# An antibody Fv against Arabidopsis MKP1

The binder covers a patch of strands, helices and neighbouring loops on MKP1, a protein-tyrosine phosphatase from Arabidopsis thaliana. This surface mixes exposed aromatic rings and aliphatic side chains with charged groups. All structures and binding effects described here are computed rather than measured.

Target sequence: ECSKVADHIYVGGDAVAKDKSILKNNGITHILNCVGFICPEYFKSDFCYRSLWLQDSPSEDITSILYDVFDYFEDVREQSGRIFVHCCQGVSRSTSLVIAYLMWREGQSFDDAFQYVKSARGIADPNMGFACQLLQCQKRVHA

Starting binder: VH: EVQLVESGGGLVQPGRSLRLSCTASGFTFGDYAMDWVRQAPGKGLEWVAEIKSKGWHYTTYYAESVKGRFTISRDDSKSIVYLQMNSLRTEDTALYYCTRERYMQDYFDYWGKGTTVTVSS VL: DIQMTQSPSSVSASVGDRVTITCRASVSIQKYLNWYQQKPGKAPKLLIYKASSLQSGVPSRFSGSGSGTDFTLTISSLQPEDFASYFCQQGYNYPYTFGGGTKVEME

The two are predicted to dock like this:
Amino acid sequence: ECSKVADHIYVGGDAVAKDKSILKNNGITHILNCVGFICPEYFKSDFCYRSLWLQDSPSEDITSILYDVFDYFEDVREQSGRIFVHCCQGVSRSTSLVIAYLMWREGQSFDDAFQYVKSARGIADPNMGFACQLLQCQKRVHA
Amino acid sequence: EVQLVESGGGLVQPGRSLRLSCTASGFTFGDYAMDWVRQAPGKGLEWVAEIKSKGWHYTTYYAESVKGRFTISRDDSKSIVYLQMNSLRTEDTALYYCTRERYMQDYFDYWGKGTTVTVSS
Amino acid sequence: DIQMTQSPSSVSASVGDRVTITCRASVSIQKYLNWYQQKPGKAPKLLIYKASSLQSGVPSRFSGSGSGTDFTLTISSLQPEDFASYFCQQGYNYPYTFGGGTKVEME
């Protein structure tokens, strides 16, 4: 349920987000809550939280926030921290952000980044709008 | 160059309302979160409110002392952030600064000169 | 709310002195601590962000250190323009909170 999808990035759902033991056992220091309108910041004294409000909808625009998210992932990596990225089930919203990061950080195509994340978390399944947006911005993030 | 210019302060009686404005220039306004920070006379700094960019759905946050009375809003087409202050109290007396924030970094890299709000009978 | 305790509340110093200001958080804030300078009648100015990163245009005599709960702002050789008040601020969680300030005065 808590999937390691990169050296410093873990993905899961709300069930993991509200389990302090799982988060501590994975050495989590930072949390990106993709569903701030649903899930509270459960352990504010234990972890650094940043929240965004993404709906799992094809019409939700994720590209406008990508570089802000990349900066946060890089800040965590530079501090030797570990970030837990979550939505409700850890399927679409959280995995889409990690896929985008791998495209940017590693120069991977959308397809390669998606397969990498899916190999680590088999239920990863960005909605069609997110997938389309990431395909459309691939050239920009590789620049 | 980045500039933030606040206006709308003044002297008001308790229970009344004021609306502060902050006009921004010199940067892509729509990419930044904007905040209000206040400083009571002879006192320290107190964060008041924040509004995120459009990409972050204009999500707002408030200090507990102002929640339910103050509303932060923005007009990206005019590069203006507002603070609507209702049910003003004497403890709201302060110099109100408009600030720019790098989202997810949570520091205030540019500040306006402030606008003074005085609430007294 | 995260309390930020600054010390000392004031310090008297001379040009050329090394000045050290401390800031303590009531819980760990990792490295999300920022420092501001405020001269009388002026708005605050960002000096240091994320504990130790120097803002563009800030002289190298200013430095920041620390992590967790204990942080330090150091002015290595005080200049006449450095007589001001200094505030720390945590950017770790809402609500953002500031220290009470440290006034650096001419001796």

Residues are numbered sequentially along each chain, without an antibody numbering scheme. Each round mutates the running best, initially the starting binder.

## Round 1

Would the binder bind better or worse after light-chain K31N?

Worse, according to the prediction. In CDR-L1, K31 only grazes target Q79, and the asparagine variant cannot be placed reliably. So faint a contact does not explain the decline. K31 stays.

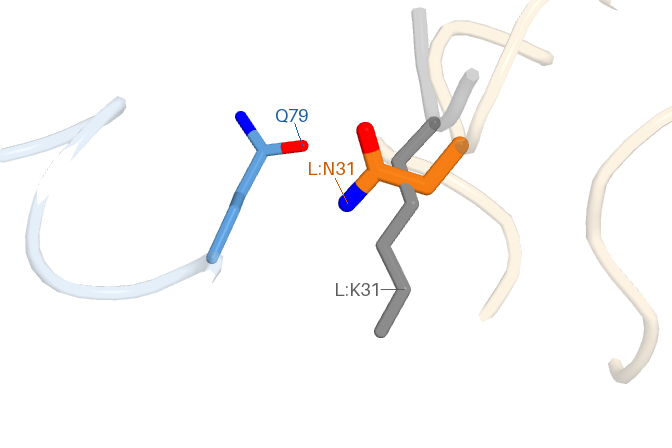
Light-chain K31N near target Q79, with the old side chain gray, the new one orange and target residues blue. In every panel, a dashed line is a polar contact in that particular model; the text goes by what most predictions agree on, which may be fewer bonds.

## Round 2

Would heavy-chain Y103Q with light-chain Y92F make the binder better?

Probably, yes: predicted binding is far stronger. In CDR-H3, Y103 hydrogen-bonds to the backbone of target S51, whereas glutamine merely brushes target D68. In CDR-L3, F92 preserves the packing against target F47 and C48 and the backbone hydrogen bond to target R50, but drops tyrosine's bonds to the F47 and C48 backbones.

Losing hydrogen bonds does not explain the gain, and neither mutation can be credited alone. Both are carried forward.

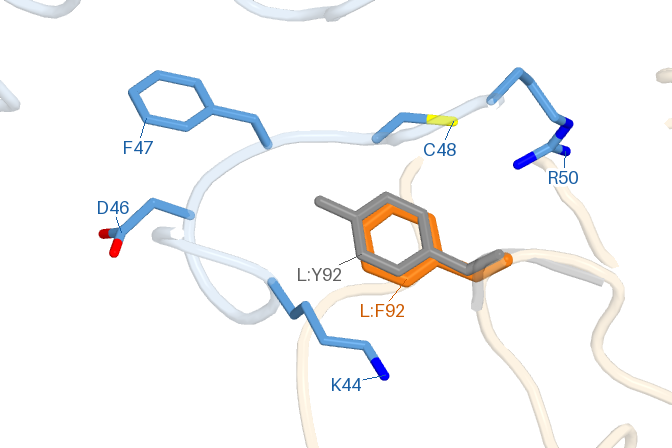
Light-chain Y92F beside target K44, D46, F47, C48 and R50.

## Round 3

Which better describes the light-chain K50R variant: a stronger binder than the running best, or a weaker one?

A weaker one, as modelled. K50 in CDR-L2 forms a salt bridge with target D75. Arginine keeps that bridge, rests against D75 and also pairs with target E78. The extra contacts leave the decline unexplained, though the bulkier charged group may fit less comfortably. K50 stays.

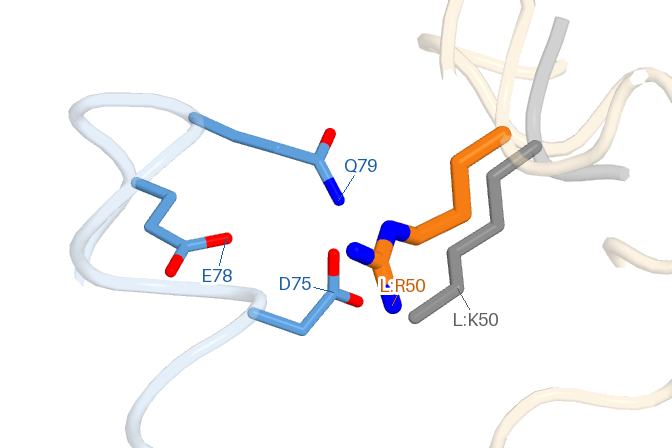
Light-chain K50R beside target D75, E78 and Q79.

## Round 4

Would the binder bind better or worse after heavy-chain W56D?

Neither; predicted binding is similar. W56 in CDR-H2 lies against target L52, I65 and D68 and hydrogen-bonds to D68. Aspartate retains only the L52 contact and adds a hydrogen bond to the backbone of target W53, which may offset the losses. The large ring appears dispensable, but the running best is unchanged.

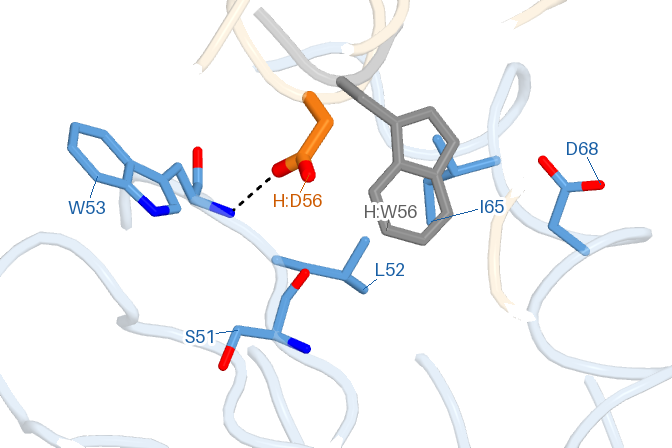
Heavy-chain W56D among target S51, L52, W53, I65 and D68.

## Round 5

Would heavy-chain W56H make the binder better?

Probably, yes; it is predicted to bind more strongly. Histidine gives up packing against target L52 and D68 but still touches I65 and hydrogen-bonds to D68. Elsewhere, light-chain Y32 settles against target D75. A compact polar ring may suit this partly acidic spot better than bulky tryptophan or negative aspartate. H56 joins the running best.

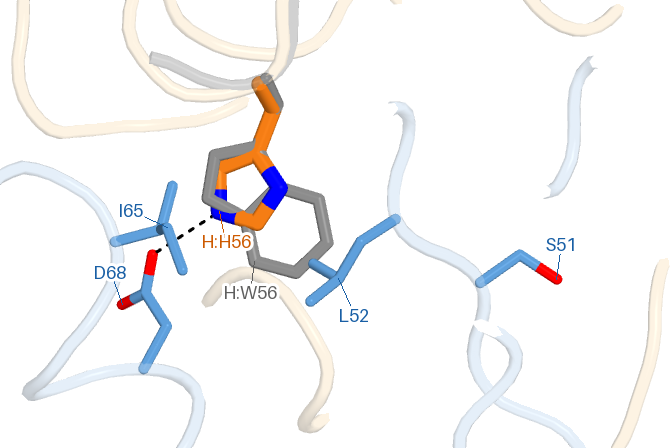
Heavy-chain W56H among target S51, L52, I65 and D68.

## Round 6

Which better describes the variant with light-chain Y32K and Y94I: a stronger binder than the running best, or a weaker one?

Neither; it is expected to bind equivalently. In CDR-L1, lysine keeps tyrosine's hydrogen bonds to target H30 and Q79 and forms a salt bridge with D75, but loses packing against H30 and D75. In CDR-L3, position 94 goes from a glancing contact with target K44 to a hydrogen bond through its own backbone. Gains and losses may cancel, and neither mutation is kept.

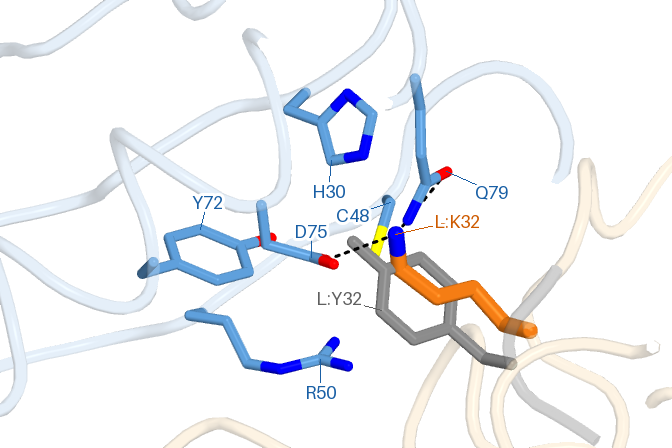
Light-chain Y32K among target H30, C48, R50, Y72, D75 and Q79.

## Round 7

Would the binder bind better or worse after light-chain Q30R?

Neither, as computed binding is about the same. Q30 in CDR-L1 hydrogen-bonds to target H30 and the T29 backbone. The longer arginine lies along both and bonds to target Q79 instead, apparently an even trade. Q30 stays.

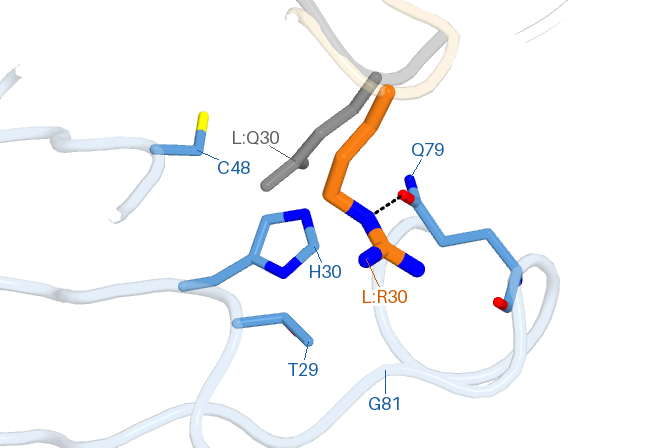
Light-chain Q30R near target T29, H30, C48, Q79 and G81.

## Round 8

Would heavy-chain T59L make the binder better?

Probably not; predicted binding looks unchanged. At this CDR-H2 position, threonine and leucine both lean on target W53. The smaller residue may already supply the useful contact with that ring, and T59 is retained.

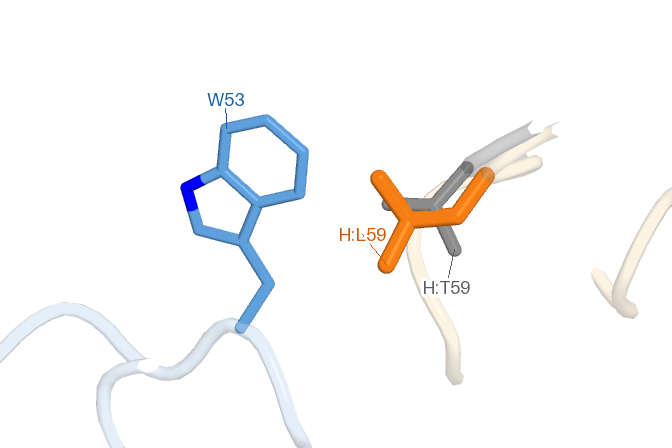
Heavy-chain T59L beside target W53.

## Round 9

Which better describes the heavy-chain Q103L variant: a stronger binder than the running best, or a weaker one?

Neither; its modelled binding is equivalent. In the running best, Q103 now hydrogen-bonds to target D68. Leucine substitutes simple packing, while heavy-chain Y61 gains contact with target W53. The hydrogen bond seems replaceable, but Q103 stays.

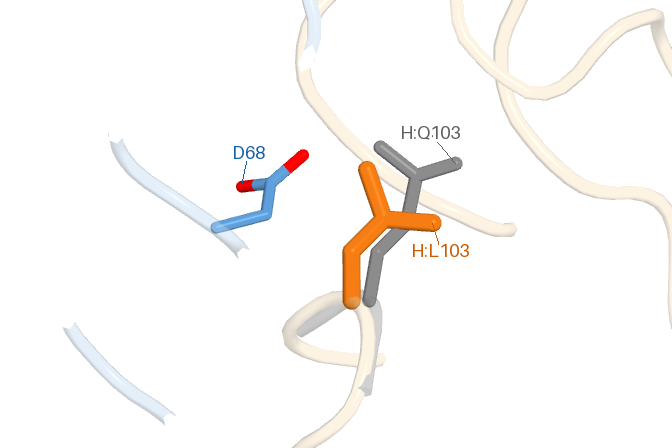
Heavy-chain Q103L beside target D68.

## Round 10

Would the binder bind better or worse after heavy-chain M104W with light-chain K50N?

Worse, the prediction suggests. M104 in CDR-H3 nestles among target R50, D68, V69 and Y72, with its backbone hydrogen-bonded to R50. Tryptophan keeps all this and reaches target L32 and L52. Meanwhile, the short, neutral light-chain N50 loses the salt bridge to target D75 and finds no lasting partner.

The missing bridge is a plausible cause, but tryptophan's bulk could also contribute. Neither mutation is kept.

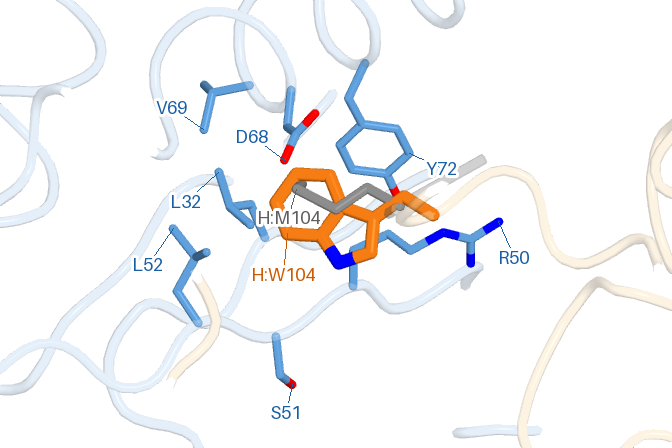
Heavy-chain M104W among target L32, R50, S51, L52, D68, V69 and Y72.

## Round 11

Would heavy-chain M104F with light-chain K31N make the binder better?

Probably, yes, though the predicted gain is slight. Compared with methionine, phenylalanine adds contacts with target L32, S51 and L52, loses V69 and keeps the backbone bond to R50. Light-chain K31 by now rests against target Q79, and asparagine adds a hydrogen bond to that contact.

A flat, nonpolar ring may suit the leucine-lined pocket. K31N alone fares worse in round 1, but in a different background, so the credit cannot be assigned. Both mutations are carried forward.

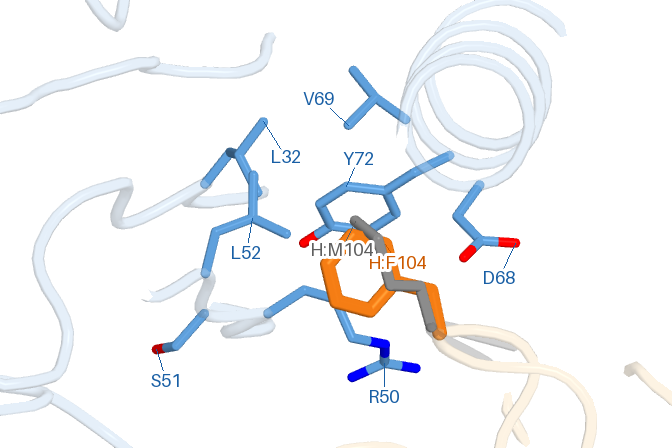
Heavy-chain M104F among target L32, R50, S51, L52, D68, V69 and Y72.

## Round 12

Which better describes the variant with light-chain Q30G and G91A: a stronger binder than the running best, or a weaker one?

Neither; the two are predicted to bind alike. Glycine at position 30 forfeits the hydrogen bonds to target T29 and H30 and only skims Q79. In CDR-L3, A91 preserves glycine's backbone bond to target R50. New contacts elsewhere, including a hydrogen bond from heavy-chain Q105 to target D75, may compensate. Neither mutation is adopted.

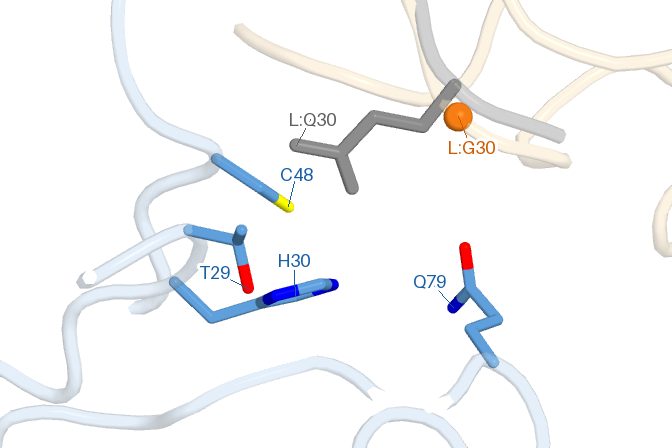
Light-chain Q30G near target T29, H30, C48 and Q79.

## Round 13

Would the binder bind better or worse after light-chain N31T?

Neither; binding is expected to be similar. Threonine loses asparagine's packing against target Q79 but still hydrogen-bonds to it. Either small polar side chain seems adequate in this background, and N31 stays.

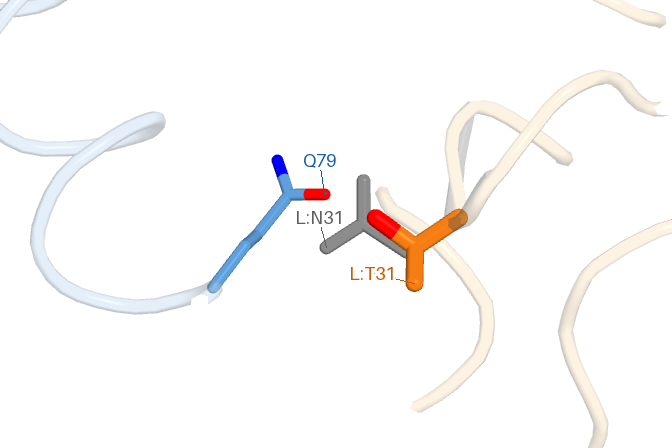
Light-chain N31T beside target Q79.

## Round 14

Would light-chain Q30Y with K50N make the binder better?

Probably not; predicted binding looks far worse. The mutations remove the glutamine that bonds to target T29 and H30 and the lysine that pairs with target D75. The variant has no dependable placement, so its contacts cannot be interpreted.

Position 30 tolerates other changes, while both variants containing K50N decline. This points toward the lost charge, although tyrosine may add a penalty of its own. Neither mutation is kept.

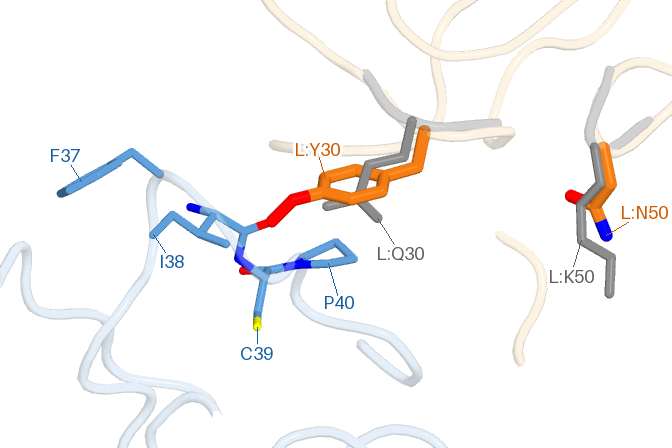
Light-chain Q30Y and K50N, with the old binder laid onto the new pose and target F37, I38, C39 and P40 drawn.

## What this target wants from a binder

The best design overall comes from round 11: VH: EVQLVESGGGLVQPGRSLRLSCTASGFTFGDYAMDWVRQAPGKGLEWVAEIKSKGHHYTTYYAESVKGRFTISRDDSKSIVYLQMNSLRTEDTALYYCTRERQFQDYFDYWGKGTTVTVSS VL: DIQMTQSPSSVSASVGDRVTITCRASVSIQNYLNWYQQKPGKAPKLLIYKASSLQSGVPSRFSGSGSGTDFTLTISSLQPEDFASYFCQQGFNYPYTFGGGTKVEME

It carries heavy-chain W56H, Y103Q and M104F with light-chain K31N and Y92F. Its interface is modelled with confidence, and it is predicted to bind far better than the start.

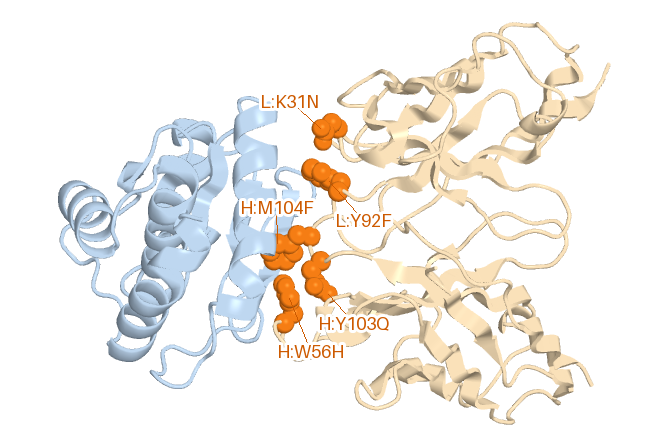
The final complex, with the target pale blue, the binder pale orange and side chains that differ from the start as orange spheres.

On the heavy chain, the predictions favor histidine at 56 beside target I65 and D68. They also favor phenylalanine at 104 among target L32, L52 and Y72, and glutamine or leucine at 103, although both preferences rest on paired mutations. Heavy-chain H57 and T59 cover target W53. Target R50 is held by a salt bridge from heavy-chain D106 and by the backbones of heavy-chain F104 and light-chain G91 and F92.

On the light chain, the predictions favor lysine at 50 facing target D75. The best design also places phenylalanine at 92 against target F47 and C48, and hydrogen-bonding side chains at 30 to 32 along target H30 and Q79, where several substitutions are tolerated.

The changes to avoid are arginine at light-chain 50 and probably the loss of that position's charge. Extra contacts alone are a poor guide, since several variants add them without improving predicted binding.